# Designing a minibinder for a Halomonas DUF192 domain-containing protein

The target is a DUF192 domain-containing protein from Halomonas.

Target sequence: MGYKSGKIYNLNSNEVLFSQSVCPEGFLARLRGLQWRAELNEDQAWWFRSCNSVHTFGMKFSLDVIHLSDNGMIIKIDEHIKKRRISFSSKGSTVVEIKAGLAASKGLKCGIFLGWSNA

Starting binder: DLETRVKIRITTEKGETIDMTVTYDELRARLAAAAPPGYDAGAVPDTPASVREALTEGAARDDPNAVVEVEQVRVPAQ

A model of the two together, with the target as the first chain:
Amino acid sequence: MGYKSGKIYNLNSNEVLFSQSVCPEGFLARLRGLQWRAELNEDQAWWFRSCNSVHTFGMKFSLDVIHLSDNGMIIKIDEHIKKRRISFSSKGSTVVEIKAGLAASKGLKCGIFLGWSNA
Amino acid sequence: DLETRVKIRITTEKGETIDMTVTYDELRARLAAAAPPGYDAGAVPDTPASVREALTEGAARDDPNAVVEVEQVRVPAQ
Repeated sequence: MGYKSGKIYNLNSNEVLFSQSVCPEGFLARLRGLQWRAELNEDQAWWFRSCNSVHTFGMKFSLDVIHLSDNGMIIKIDEHIKKRRISFSSKGSTVVEIKAGLAASKGLKCGIFLGWSNA
Repeated sequence: DLETRVKIRITTEKGETIDMTVTYDELRARLAAAAPPGYDAGAVPDTPASVREALTEGAARDDPNAVVEVEQVRVPAQ
């Protein structure tokens, strides 16, 4: 089952935002989602390619959900999404899931560009 | 108070497993997130047979030998 480890960067500043991030590849890893993992810590994120809709079904913790455009620009942030919810952006291309509250504490806003780098 | 869920096990050729017990609405959301670009769901999966068919088709993209088992169950609502 295909998972890639990597880091998520603020492309505007070259700052590493989440150094222990995971990108699920293929159908099975994407189907499984985060339900098998413990609550995310401050260095962890989920980078979900080719996706404009995510769910928190089966989760036991809240998330911040960030929607990116094709070029990595933040176009929507849904903060503190509770379990059993759906987050959607019709123009989104990538979803980033992080511990609830980190979008605000790291100053992430629409218009900032994020990038992924393999570990 | 009971609700209908599907109990799903997907086993890969290498013996990795995915287990979930989800409502049909939750499954449809997971399928939408997992689907590749251009995926056409056709009929919405709403029976164990249609769930097994959709998951078998999707899983085959990763592992053509994956085995999908589906059982409808009634469990306490959350």

Every structure and every change in binding described here is computed rather than measured.

## The binder's two helices

Problem: If E26M/A34W goes into the starting binder, is the predicted complex more or less stable?

Solution: Less stable. Both substitutions lie in helix 1. M26 keeps glutamate's contact with target F57. A34 nestles against target F27, R30 and L31 and makes a backbone hydrogen bond to that arginine, whereas W34 only touches the arginine, suggesting the ring is too bulky.

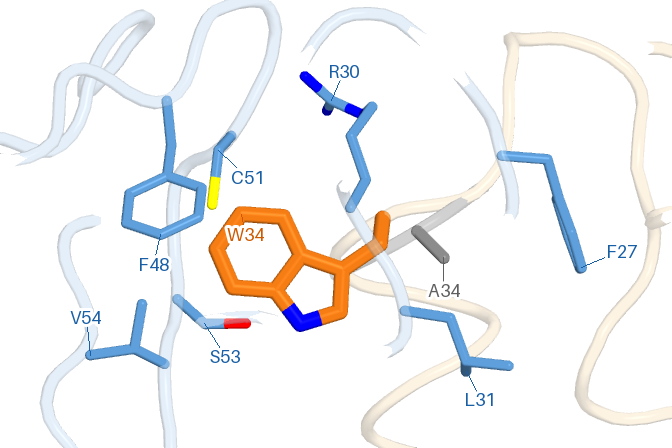
A34W beside target F27, R30 and L31, with the old side chain gray, the new one orange and target residues blue. Only one of the repeated predictions is pictured each time, with dashes for its possible hydrogen bonds; a bond that most other predictions lack is treated as absent in the text.

Problem: Does A34T/L55A improve predicted binding?

Solution: No, it makes it far worse, and no reliable complex emerges. Threonine adds a polar branch at 34, while alanine shortens a helix 2 leucine that covers target F27 and L31. Either could disturb this hydrophobic patch.

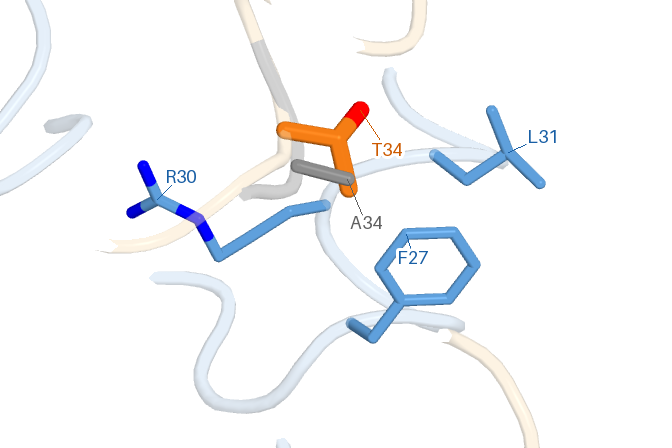
A34T with target F27, R30 and L31.

Problem: Please excuse the basic question, but what does E26D/D62N do to predicted affinity?

Solution: It reduces it sharply, leaving the binder's placement uncertain. E26 rests on target F57. D62, in helix 2, hydrogen-bonds to the backbone of target F27 and L28, where neutral asparagine may be a poorer partner than a carboxylate.

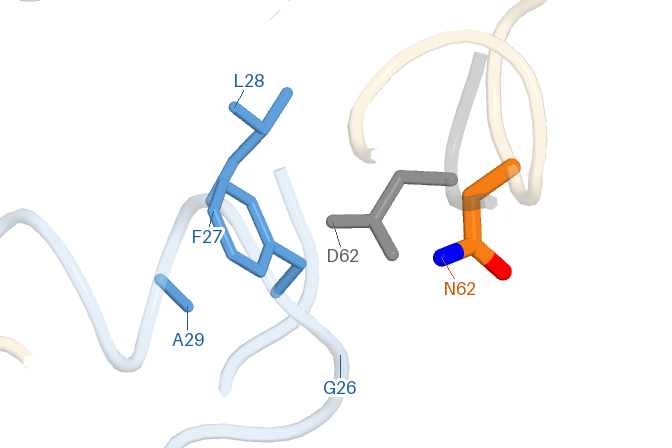
D62N laid onto the earlier design's pose, with target G26, F27, L28 and A29.

Problem: What is the predicted binding consequence of G58F/D62Y?

Solution: Decline, and a steep one, with no dependable pose. In helix 2, G58 only grazes target F27. Two new rings may crowd this area, and tyrosine is unlikely to reproduce D62's hydrogen bonds.

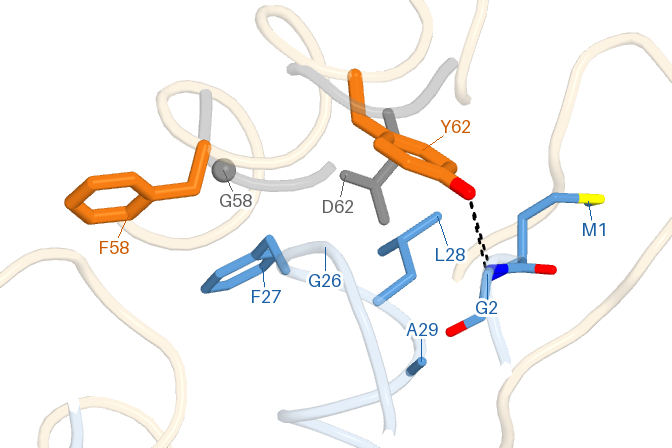
G58F and D62Y with target G26, F27, L28 and A29.

Problem: With R30K/L55K, is the modelled complex more or less stable?

Solution: Much less stable, and its arrangement is uncertain. Binder R30, in helix 1, touches target H55 and hydrogen-bonds to target Q35 and the F57 backbone. Lysine may not replace these contacts, and at 55 it brings a charge to a hydrophobic patch.

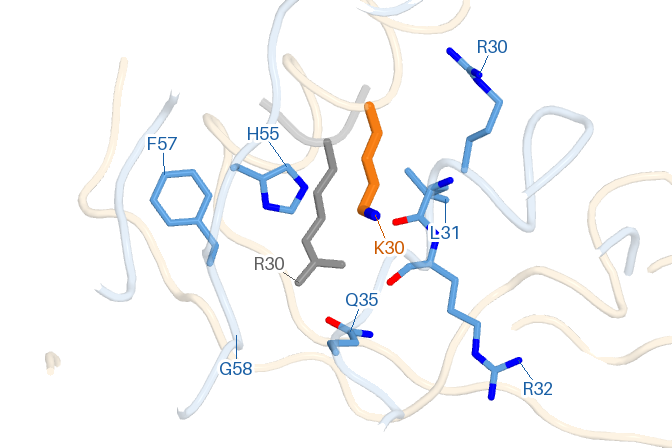
R30K laid onto the earlier design's pose, with target Q35, H55 and F57.

## The binder's strands and helical face

Problem: Is T12V/A59P expected to improve binding?

Solution: No, it is roughly neutral. V12, in strand 1, reaches target L28, which threonine only skims. P59, in helix 2, adds target F27 and L31 to alanine's contact with L28. Binder E16 gains a salt bridge to target R32, but contacts with target M1 and S50 are lost, perhaps cancelling the gains. The starting binder remains the running best.

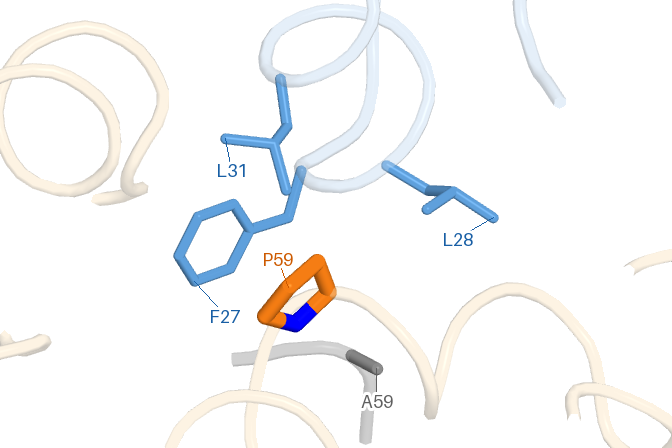
A59P with target F27, L28 and L31.

Problem: What does T17V/R30L/T47S do to predicted affinity?

Solution: It raises it, and this design becomes the running best. Binder L30 gives up arginine's hydrogen bonds and lies against target L34 and Q35. Position 17, in strand 2, remains marginal, and loop position 47 has no lasting contact. Hydrophobic packing by leucine is a plausible cause, though the substitutions are not tested separately.

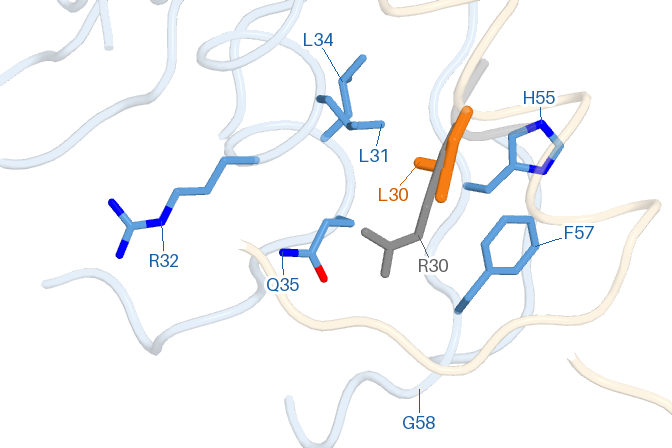
R30L with target L34, Q35, H55 and F57.

Problem: How does T12D/E16T/A34S change predicted binding?

Solution: Decline, by a wide margin. D12 stays off the target, and T16, in strand 2, loses glutamate's hydrogen bond and packing with target M1. S34 still meets target F27 and L31 but loses R30. Its hydroxyl may sit poorly among those nonpolar side chains.

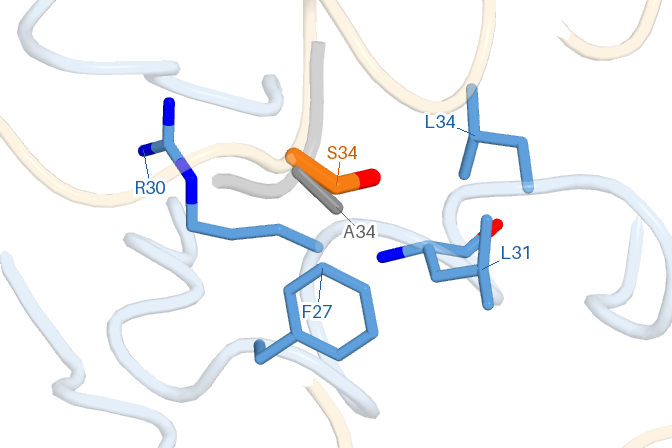
A34S with target F27, R30, L31 and L34.

Problem: If L30M/A34W goes into the running best, is the predicted complex more or less stable?

Solution: Much less stable. M30 trades target L34 for L31 and H55. W34 reaches target F48, C51 and V54 but leaves F27, and binder positions 33 and 34 both lose their backbone hydrogen bonds to target R30. The added contacts apparently cannot replace alanine's close fit.

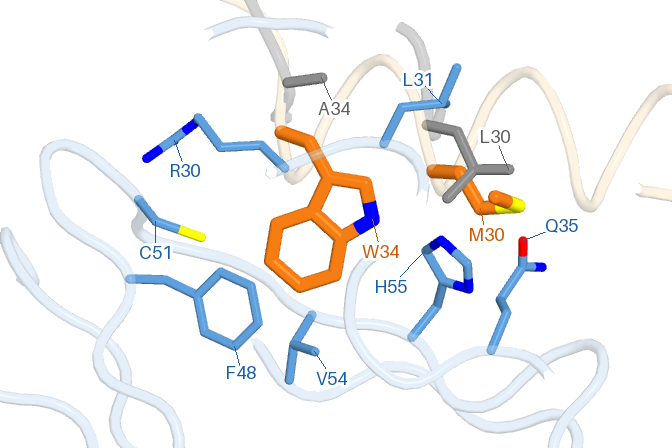
L30M and A34W with target R30, L31, Q35, F48, C51, V54 and H55.

Problem: Does E16K/A34D improve predicted binding?

Solution: No, it makes it far worse, with no trustworthy pose. K16 reverses the charge beside target M1. Although target R30 is near, D34 would place a carboxylate against target F27 and L31, probably at a high cost in lost hydration.

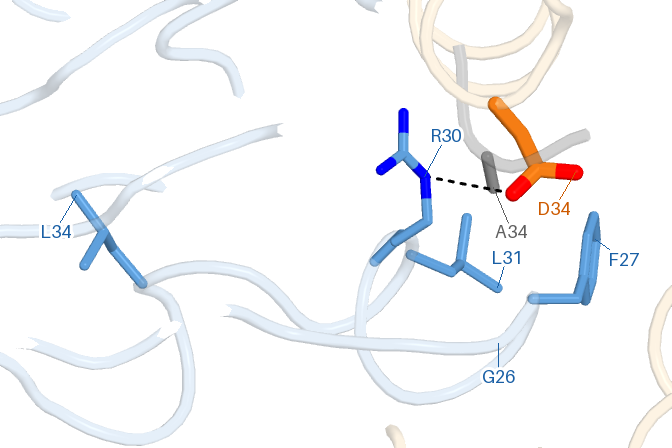
A34D with target F27, R30 and L31.

Problem: Forgive a simple question, but what does A33K/A34M/P37N do to expected affinity?

Solution: It reduces it. K33, in helix 1, forms a salt bridge with target E97, and M34 keeps alanine's packing partners. Loop residue 37 moves from target S50 to R30. However, positions 33 and 34 lose their backbone hydrogen bonds to that arginine, and binder E26 loses a salt bridge to target R84, which may outweigh the gains.

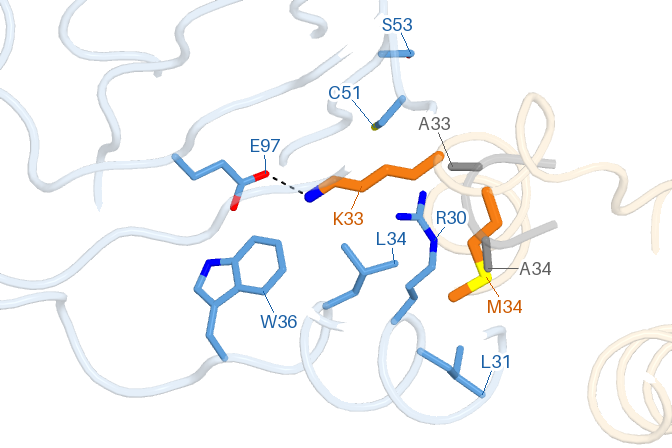
A33K and A34M with target R30, L31, L34, C51 and E97.

Problem: What is the computed effect of E26Q/A34R/A59Y on binding?

Solution: Decline, a large one, and the binder has no convincing placement. Q26 lacks the charge that pairs with target R84, R34 brings a long cation near target R30, and Y59 may crowd target L28. Any of these could be responsible.

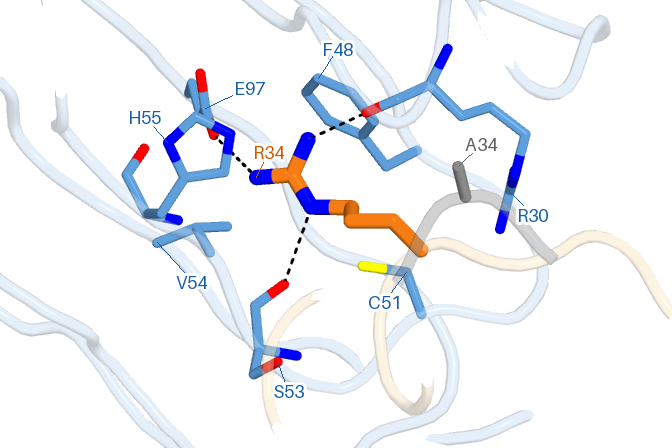
A34R with target R30, F48, C51 and V54.

Problem: Does I18E/D62N/D63Y make the modelled complex more or less stable?

Solution: Much less stable, with no reliable pose. I18, in strand 2, lies against target M1, L28 and R32, a partly hydrophobic spot that glutamate probably suits poorly. N62 again removes the carboxylate, while Y63 enlarges a loop residue that only brushes target L28.

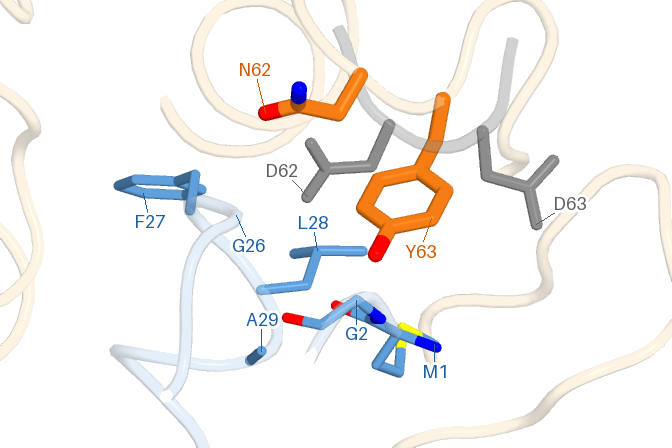
D62N and D63Y with target G26, F27, L28 and A29.

## Around target F27 and the neighboring loops

Problem: Is E16D/G58L predicted to improve binding?

Solution: Yes, and both substitutions join the running best. D16 still touches target M1, though without the hydrogen bond, and binder P37 slips off target S50. L58 packs against target F27, which glycine hardly reaches. Leucine may help by covering the ring and stabilizing helix 2, but its share is not isolated.

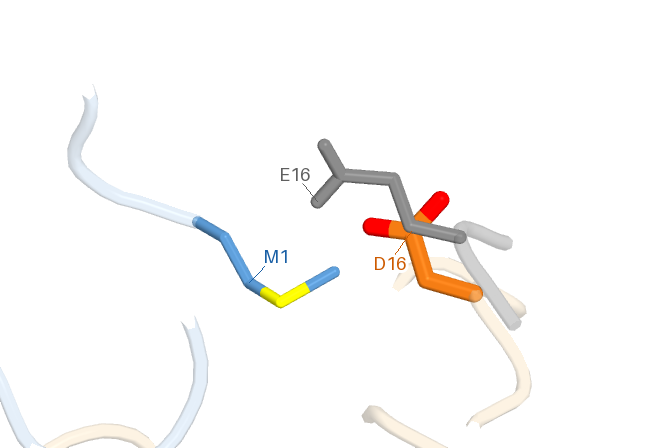
E16D with target M1.

Problem: What does A34G/Q78D do to predicted affinity?

Solution: It reduces it. D78, at the binder's C-terminus, turns a glancing contact with target R84 into a salt bridge. G34 keeps the backbone hydrogen bond but loses its packing against target F27, R30 and L31, suggesting that alanine's methyl group matters.

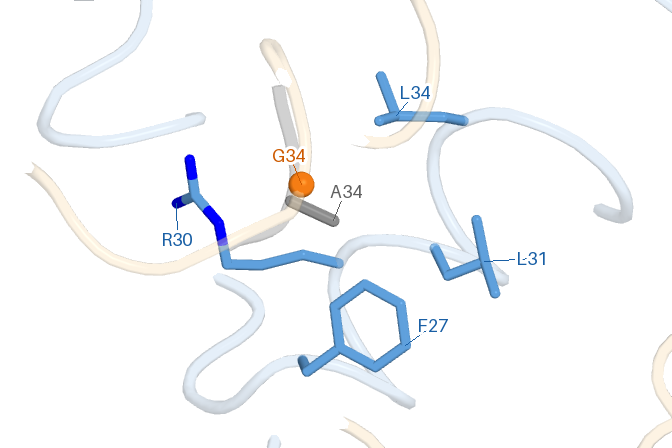
A34G with target F27, R30, L31 and L34.

Problem: What is the predicted binding consequence of D19N/A33S?

Solution: Improvement, and the running best takes both substitutions. Position 19, in strand 2, only skims target Q35 before and after. S33 keeps alanine's contacts with target R30 and L34 and adds hydrogen bonds to target S53, including its backbone. That small hydroxyl is the likelier explanation, though removing D19's charge could contribute.

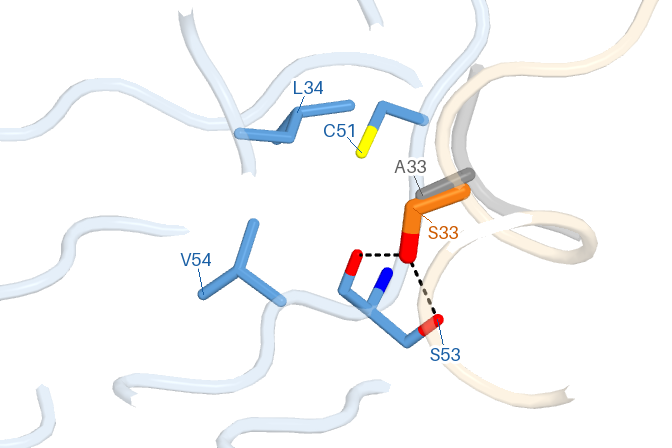
A33S with target L34, C51, S53 and V54.

Problem: With V22A/P37Y, is the predicted complex more or less stable?

Solution: Much less stable. In strand 2, A22 loses valine's contact with target F57. Y37 presses against target S50 and C51, where proline hardly reaches. The binder shifts, and S33 loses its hydrogen bonds to target R30 and the S53 backbone, perhaps because the ring displaces helix 1.

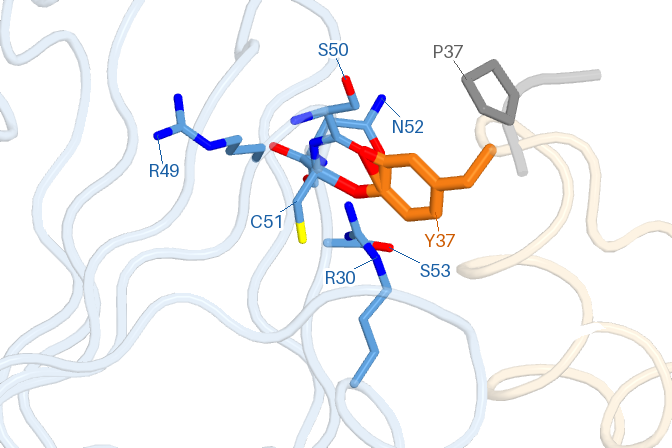
P37Y with target R30, S50, C51 and S53.

Problem: Does L30G/L31F improve computed binding?

Solution: No, it makes it far worse. Binder L30 contacts target L31, L34, Q35 and F57, whereas glycine merely grazes L34 and H55. Binder F31, also in helix 1, loses leucine's contact with target F27. Both losses probably loosen the hydrophobic center.

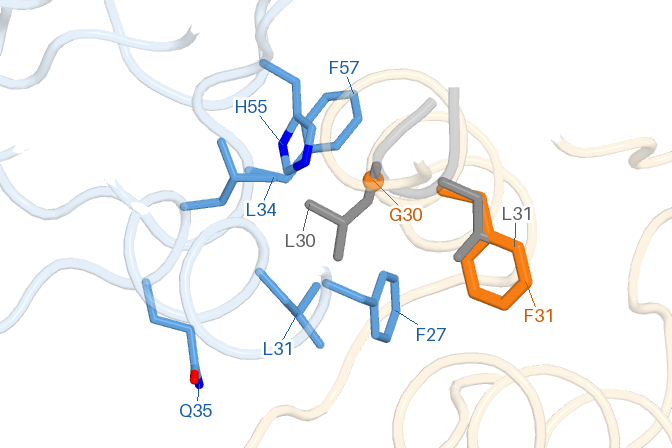
L30G and L31F with target F27, L31, L34, Q35, H55 and F57.

## What this target wants from a binder

The best design overall carries E16D/T17V/D19N/R30L/A33S/T47S/G58L. It is predicted to bind far better than the starting binder, with a confidently modelled interface.

Final binder: DLETRVKIRITTEKGDVINMTVTYDELRALLASAAPPGYDAGAVPDSPASVREALTELAARDDPNAVVEVEQVRVPAQ

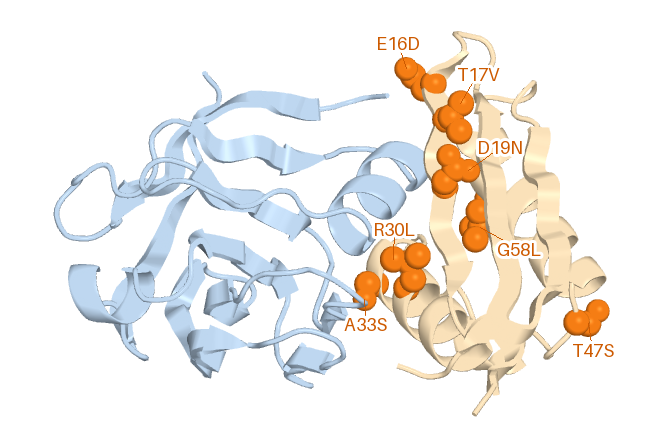
The final complex, with the target pale blue, the binder pale orange and side chains that differ from the start as orange spheres.

The predictions favor aliphatic cover for target F27, L28 and L31, supplied by binder I10, I18, M20, L30, L31, L55, L58 and A59, with V22 against target F57. Position 34 appears to need alanine: every design replacing it fares worse, although each also carries other substitutions.

Around this center, the predictions favor serine at binder position 33 for target S53, aspartate at 62 for the backbone of target F27 and L28, and glutamate at 26 beside target F57 and R84. They argue against charges in the hydrophobic patch, shortening its leucines, and bulky side chains that cost helix 1 its backbone hydrogen bonds to target R30, even when new contacts appear in exchange.